A tryptophan on a helix of the transcriptional repressor SdpR, from Pseudomonadota, sat in the middle of this binding site, ringed by side chains from the second and third helices of a 90-residue minibinder. All the structures and binding effects described here came from computer prediction, and none from a laboratory experiment.

The target's sequence was: MPLTKDQRRSACLAALADPSRRAILELLSRQRLHVEELAAHLPISRPAVSKHLRTLKQAGLLSEEHEGRRAYYGVDARPLADLERWLGTQRRVWETSLARLKRLVEGDD

The starting binder, our first baseline, was: PSAVEILEAILKEAKKIKDLVKGVMYGFKTHETIVEILDEAIKALEKGGLGEEEMKEIRRILSLNMQIHKILGKRQDEAVALMRKIAGLA

A model of the two together, with the target as the first chain:
């Protein structure tokens, strides 16, 4: 079954919650790297880097290019932009209604 | 259940959630209910003619909503900060 929007957003947030995955994304935001190059810059094992890359890819946060037999990764920030926009819209609606109710309650007093 | 009972349940659950991801998703799950309750209270005030018991209920709705917003809003702020850090570096 395809993931719901909520499930995709949850997966994206979960991907960002891990410090090692954030470190990977920070490196990849500066340049495209192969898994060996990522492992050389990080204090975690190559198998751990590979597992994190699978998680990030499943969350839609990676772009991938092949040069010969090697996969090179970069950041695909589009799911992050979507999630930030969605959260901002929800928050703005809530805060607008909350502020309006507060003004009406306090003004009536 | 009443609007106050619904908000009390949401606040109770929001206080229990420690995990960033679960906190943000709970805010998403409950958003429409919270805003609908606010909008109904606003409509009631704009219509006018409310007695003391109705005003007491509306003030309770406001108070609960402010408490929920503080908790769930903090989780959203943390998530946005993480997203901006990654997107700003890309």
């Amino acid at each position: 079954m395809p993931l719901t929007k909520d499930q995709r957003r949850s997966a994206c947030l979960a991907a960002l919650a891990d410090p090692s995955r954030r470190a990977i994304l920070e490196l990849l935001s500066r340049q495209r790297l192969h898994v060996e190059e990522l492992a050389a810059h990080l204090p975690i094992s190559r198998p751990a880097v590979s597992k994190h890359l699978r998680t990030l890819k499943q969350a839609g946060l990676l772009s991938e290019e092949h040069e010969g037999r090697r996969a090179y990764y970069g950041v695909d920030a589009r799911p992050l932009a979507d999630l930030e926009r969605w959260l901002g819209t929800q928050r703005r609606v809530w805060e607008t209604s909350l502020a309006r109710l507060k003004r009406l309650v306090e003004g009536d007093d | 259940p009443s609007a106050v009972e619904i908000l009390e349940a949401i606040l109770k659950e929001a206080k229990k959630i420690k995990d960033l991801v679960k906190g943000v998703m709970y805010g998403f799950k409950t958003h429409e209910t919270i805003v609908e309750i606010l909008d109904e209270a606003i409509k009631a005030l704009e219509k006018g003619g409310l007695g003391e018991e109705e005003m007491k209920e509306i003030r309770r709705i406001l108070s609960l909503n402010m408490q929920i917003h503080k908790i769930l809003g903090k989780r959203q702020d943390e998530a946005v900060a993480l997203m901006r850090k990654i997107a700003g570096l890309a």

Each mutant carried a single edit to the binder and was compared with the baseline, meaning the best design so far.

We began with His69Leu. The histidine lay against the target's Trp94, Glu95 and Leu98 and hydrogen-bonded to that glutamate. Predicted binding stayed about the same. Leucine kept the tryptophan and leucine contacts and reached the target's Arg91, which also gained a hydrogen bond from the binder's Gln76, so the bond to the glutamate appeared replaceable.

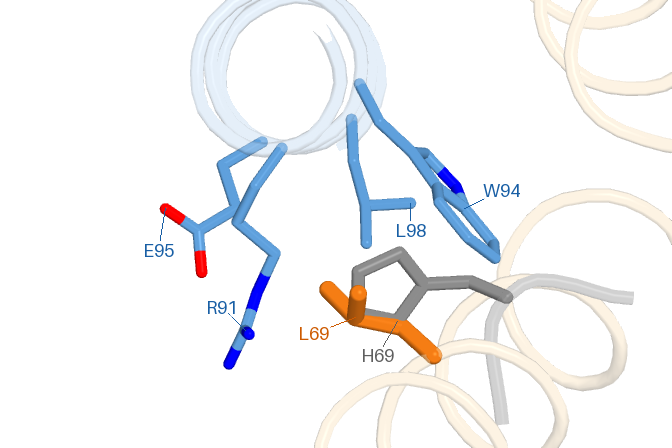
His69Leu, with the old side chain in gray, the new one in orange and the target's Arg91, Trp94, Glu95 and Leu98 in blue. Only one of the repeated predictions is pictured each time, with dashes for its possible hydrogen bonds; the description keeps to bonds found in a majority of the models.

One helical turn away, Asn65Gly removed a side chain that hydrogen-bonded to the target's Trp94 and touched its Leu98. The edit was predicted to make little difference. Glycine only grazed that leucine, suggesting that the hydrogen bond contributed little on balance.

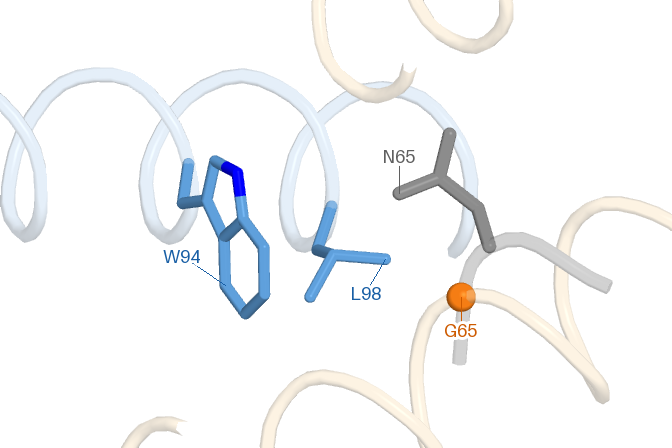
Asn65Gly beside the target's Trp94 and Leu98.

His69Trp put a double ring where histidine had met the target's Trp94, Glu95 and Leu98. This was predicted to weaken binding greatly. No reliable bound arrangement emerged, leaving no contacts to inspect; perhaps the broad indole could not fit.

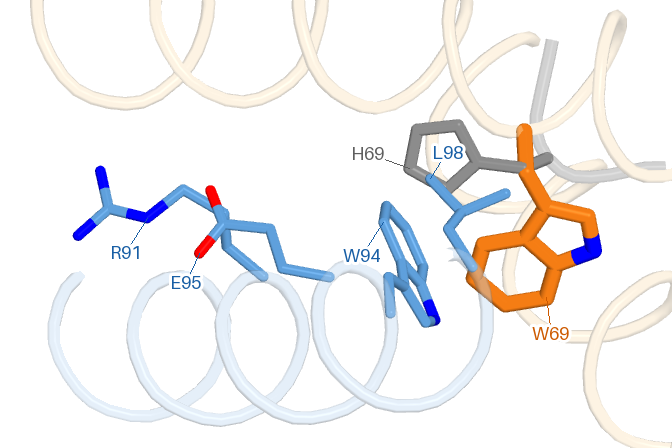
His69Trp with the target's Arg91, Trp94, Glu95 and Leu98.

On the second helix, Phe28Leu replaced a ring that rested on the target's Asp6 and Trp86. The mutant was predicted to strengthen binding and became the baseline. Leucine left the aspartate, kept the tryptophan and picked up the target's Leu87. A smaller, branched side chain probably sat better in this hydrophobic patch.

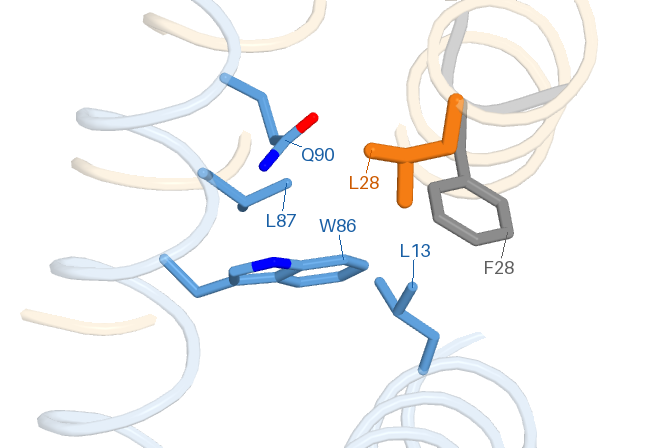
Phe28Leu, with the old binder overlaid on the new pose, near the target's Leu13, Trp86, Leu87 and Gln90.

With that leucine in place, Val21Phe enlarged a residue touching the target's Leu13, Leu16 and Ala17. It was predicted to strengthen binding, so the baseline now carried both Phe28Leu and Val21Phe. The ring lay across the target's Leu16, Ala17 and Arg22. The binder's Val24 and Met25 gained contacts with the target's Leu13 and Ala14, respectively, while its Met83 lost touch with the target's Leu16. Phenylalanine likely covered surface that valine was too short to reach.

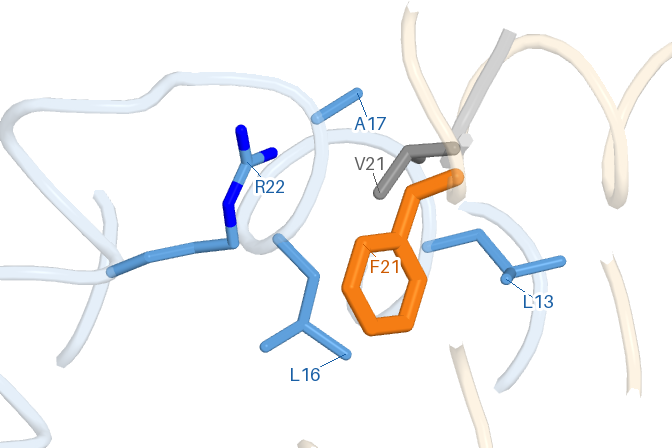
Val21Phe among the target's Leu13, Leu16, Ala17 and Arg22.

Lys85Arg changed the positive partner in a salt bridge with the target's Glu26. No real change in binding was predicted. Arginine formed the same bridge, so either cation seemed to serve.

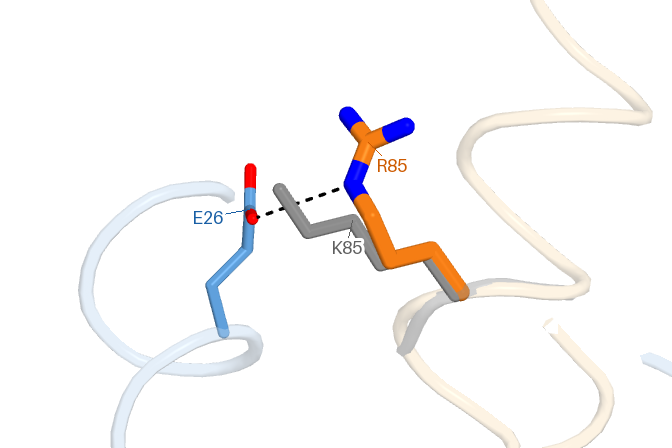
Lys85Arg opposite the target's Glu26.

Ile42Ser put a small polar group where isoleucine had spanned the target's Ser97, Arg100, Leu101 and Leu104. Computed binding held steady. Serine touched only the arginine, but the binder's Leu45 and Glu46 gained contacts with the target's Val105 and Leu104, respectively, which may have compensated.

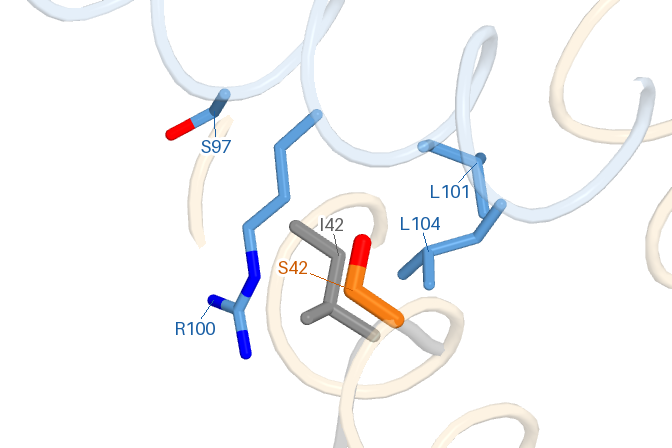
Ile42Ser with the target's Ser97, Arg100, Leu101 and Leu104.

Ile61Val trimmed a side chain that only brushed the target's Leu101. The prediction was essentially unchanged. Valine made the same glancing contact, and the missing carbon had presumably done little at the interface.

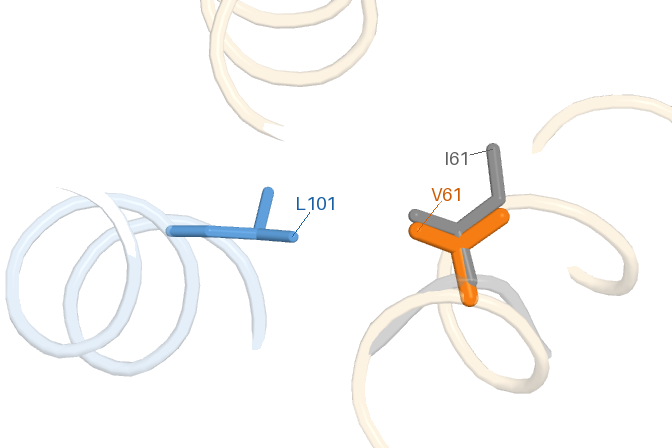
Ile61Val near the target's Leu101.

Leu72Ile moved the branch point of a side chain leaning on the target's Trp94. This mutant was predicted to bind much like the baseline. Although the binder's Val35 slipped off the target's Val93, isoleucine still met the tryptophan, and that apparently sufficed.

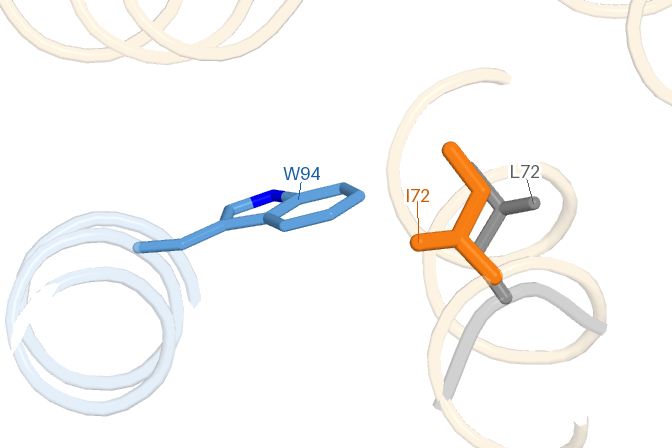
Leu72Ile against the target's Trp94.

Ile42Tyr offered an aromatic ring to the isoleucine's partners, the target's Ser97, Arg100, Leu101 and Leu104. It was predicted neither to strengthen nor to weaken binding. Tyrosine kept all but the serine, and the binder's Asp39 formed a salt bridge with the arginine. Since both small and large residues were accepted, this position probably had room to spare.

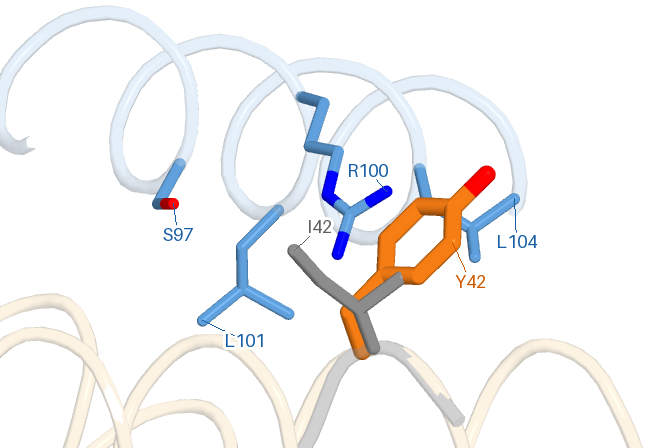
Ile42Tyr alongside the target's Ser97, Arg100, Leu101 and Leu104.

His31Leu replaced a residue that hydrogen-bonded to the target's Gln90 and also touched its Val93 and Trp94. Modelled binding hardly moved. Leucine lost the hydrogen bond but stayed against the glutamine and tryptophan, suggesting that nonpolar contact was enough here.

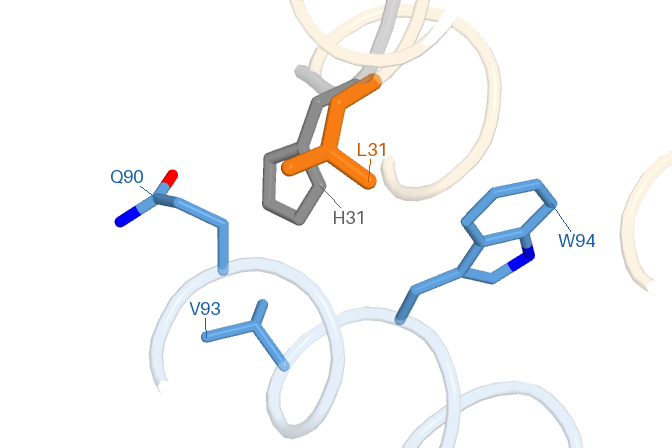
His31Leu with the target's Gln90, Val93 and Trp94.

Met83Tyr exchanged a flexible chain, nestled among the target's Leu80, Leu83 and Glu84, for a rigid ring. A large weakening of binding was predicted. The complex could not be modelled with confidence, so the cause remained uncertain, but a hollow that suited methionine may have been too tight for tyrosine.

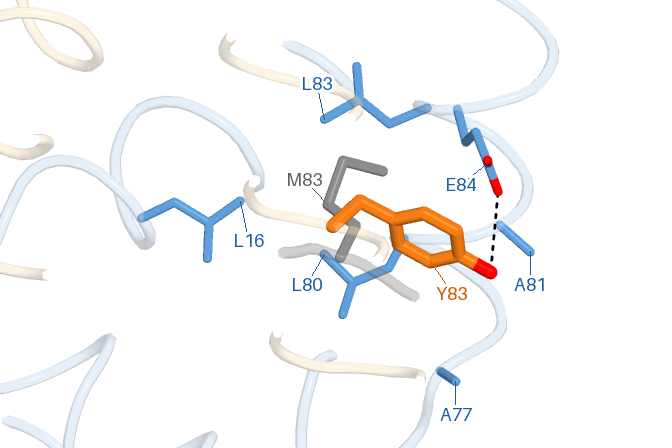
Met83Tyr amid the target's Leu16, Leu80, Leu83 and Glu84.

Gly73Gln added a side chain where the binder's backbone hydrogen-bonded to the target's Arg91. The predicted effect was neutral. Glutamine lay against the arginine, while the backbone bond and the packing of the binder's Gln76 on that residue disappeared. It looked like an even trade.

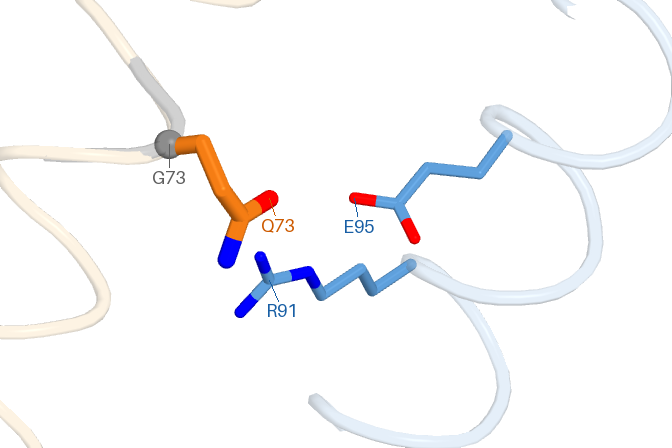
Gly73Gln near the target's Arg91 and Glu95.

Leu72Val shortened the leucine resting on the target's Trp94. Binding was expected to remain similar. Valine still reached the ring, although the binder's Val35 lost the target's Val93 and its Gly73 lost the bond to the target's Arg91. The exact aliphatic shape here seemed unimportant.

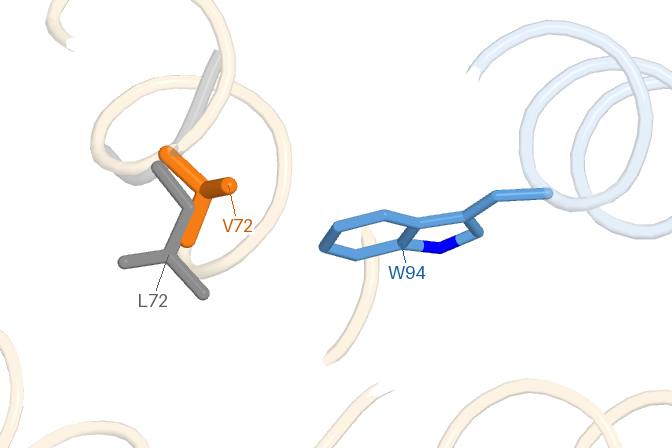
Leu72Val beside the target's Trp94.

Asn65Tyr brought bulk to the spot where asparagine bonded to the target's Trp94 and touched its Leu98. The edit was predicted to weaken binding. Tyrosine contacted both and hydrogen-bonded to the tryptophan's backbone. However, the binder's Val35 came away from the target's Val93 and Trp94, and its Leu38 from the target's Leu98. The ring may have crowded out the second helix, costing more than the new contacts returned.

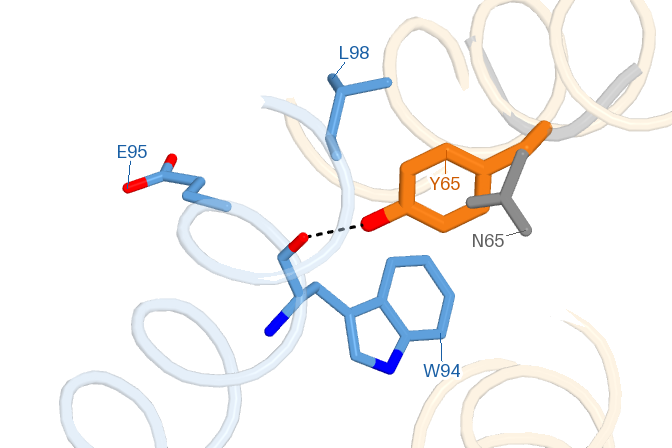
Asn65Tyr with the target's Trp94, Glu95 and Leu98.

Leu82Lys placed a charge where leucine skimmed the target's Arg22 and Glu26. Predicted binding remained level with the baseline. Lysine found no lasting partner, and the binder's Lys85 lost its salt bridge to that glutamate, hinting that this bridge mattered little.

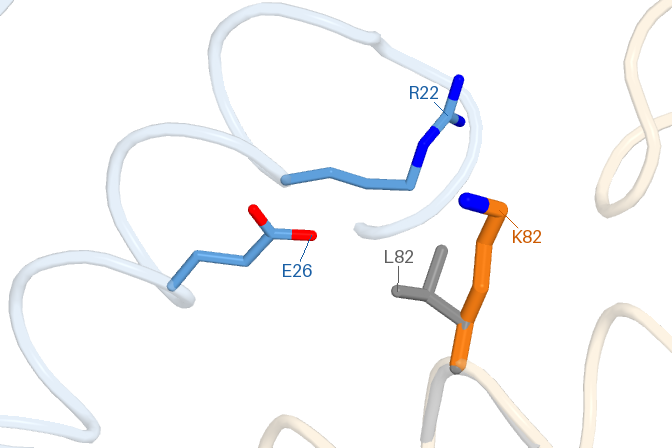
Leu82Lys near the target's Arg22 and Glu26.

Asn65Asp turned the amide beside the target's Trp94 and Leu98 into a carboxylate. This left computed binding about where it was. Aspartate preserved the hydrogen bond to the tryptophan and the leucine contact. Taken with glycine and tyrosine, it suggested that staying small mattered more here than charge.

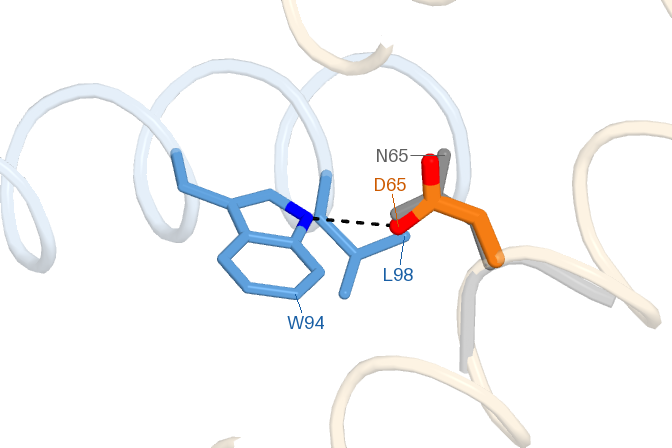
Asn65Asp next to the target's Trp94 and Leu98.

Within the third helix, Asp77Pro replaced a residue that formed a salt bridge with the target's Arg91. It was predicted to weaken binding severely. Proline made no stable contact and the binder shifted, losing the hydrogen bonds from its Gly73 and Gln76 to the target's Arg91 and Leu87. Proline lacks the amide hydrogen a helix needs, so distortion probably added to the loss of the bridge, though this mutant could not separate the two.

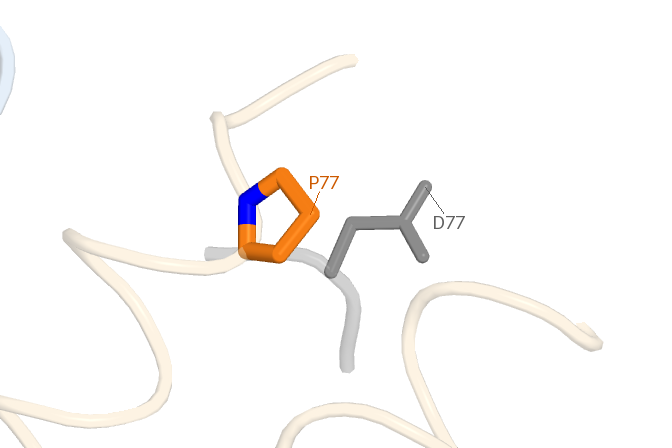
Asp77Pro, with the old binder overlaid on the new pose.

His69Tyr put a phenol in place of the histidine that contacted the target's Trp94, Glu95 and Leu98. No appreciable change in binding was predicted. Tyrosine kept those partners and hydrogen-bonded to both the target's Glu95 and its Arg91. With leucine and tyrosine tolerated, tryptophan's difficulty here seemed to be its breadth.

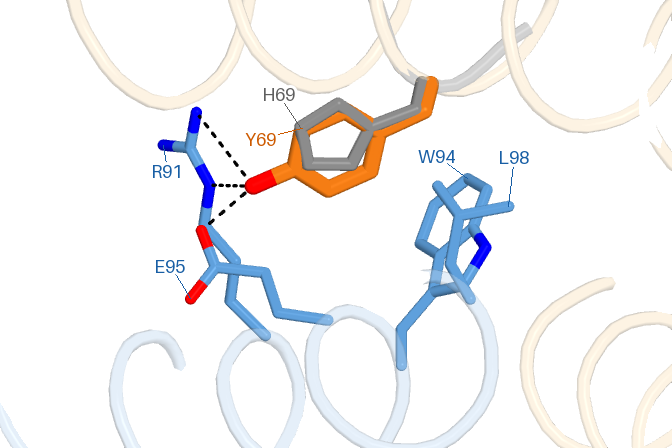
His69Tyr among the target's Arg91, Trp94, Glu95 and Leu98.

The best design overall carried Phe28Leu and Val21Phe, which together were predicted to strengthen binding greatly over the start, with a confidently modelled interface.

Its sequence was: PSAVEILEAILKEAKKIKDLFKGVMYGLKTHETIVEILDEAIKALEKGGLGEEEMKEIRRILSLNMQIHKILGKRQDEAVALMRKIAGLA

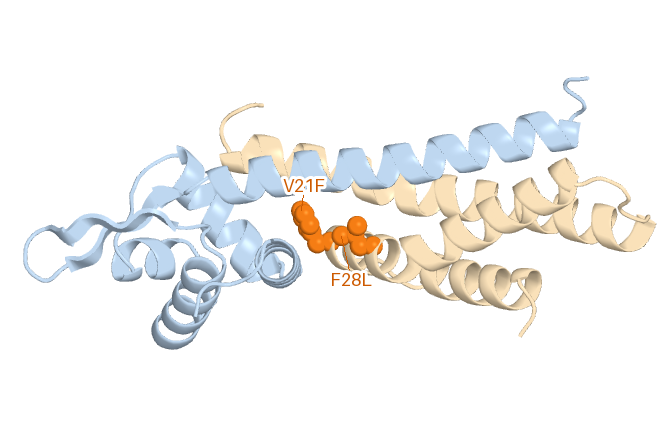
The whole final complex, with the target in pale blue, the binder in pale orange and the side chains from Val21Phe and Phe28Leu as orange spheres.

So what did SdpR want from a binder? The predictions favored hydrophobic side chains sized to their places: phenylalanine at binder position 21, over the target's Leu16, Ala17 and Arg22, and leucine at 28, against its Leu87. Around the target's Trp94, they accepted a small residue at binder position 65, histidine or leucine at 31, histidine, leucine or tyrosine at 69, and a branched aliphatic residue at 72. They also favored keeping the binder's flexible Met83 against the target's Leu80 and Leu83, and an intact helix at its Asp77, facing the target's Arg91. Binder positions 42, 61, 73, 82 and 85 tolerated the edits tried, and several individual hydrogen bonds appeared dispensable. What the predictions argued against was tyrosine at binder position 65 or 83, tryptophan at 69, and proline at 77.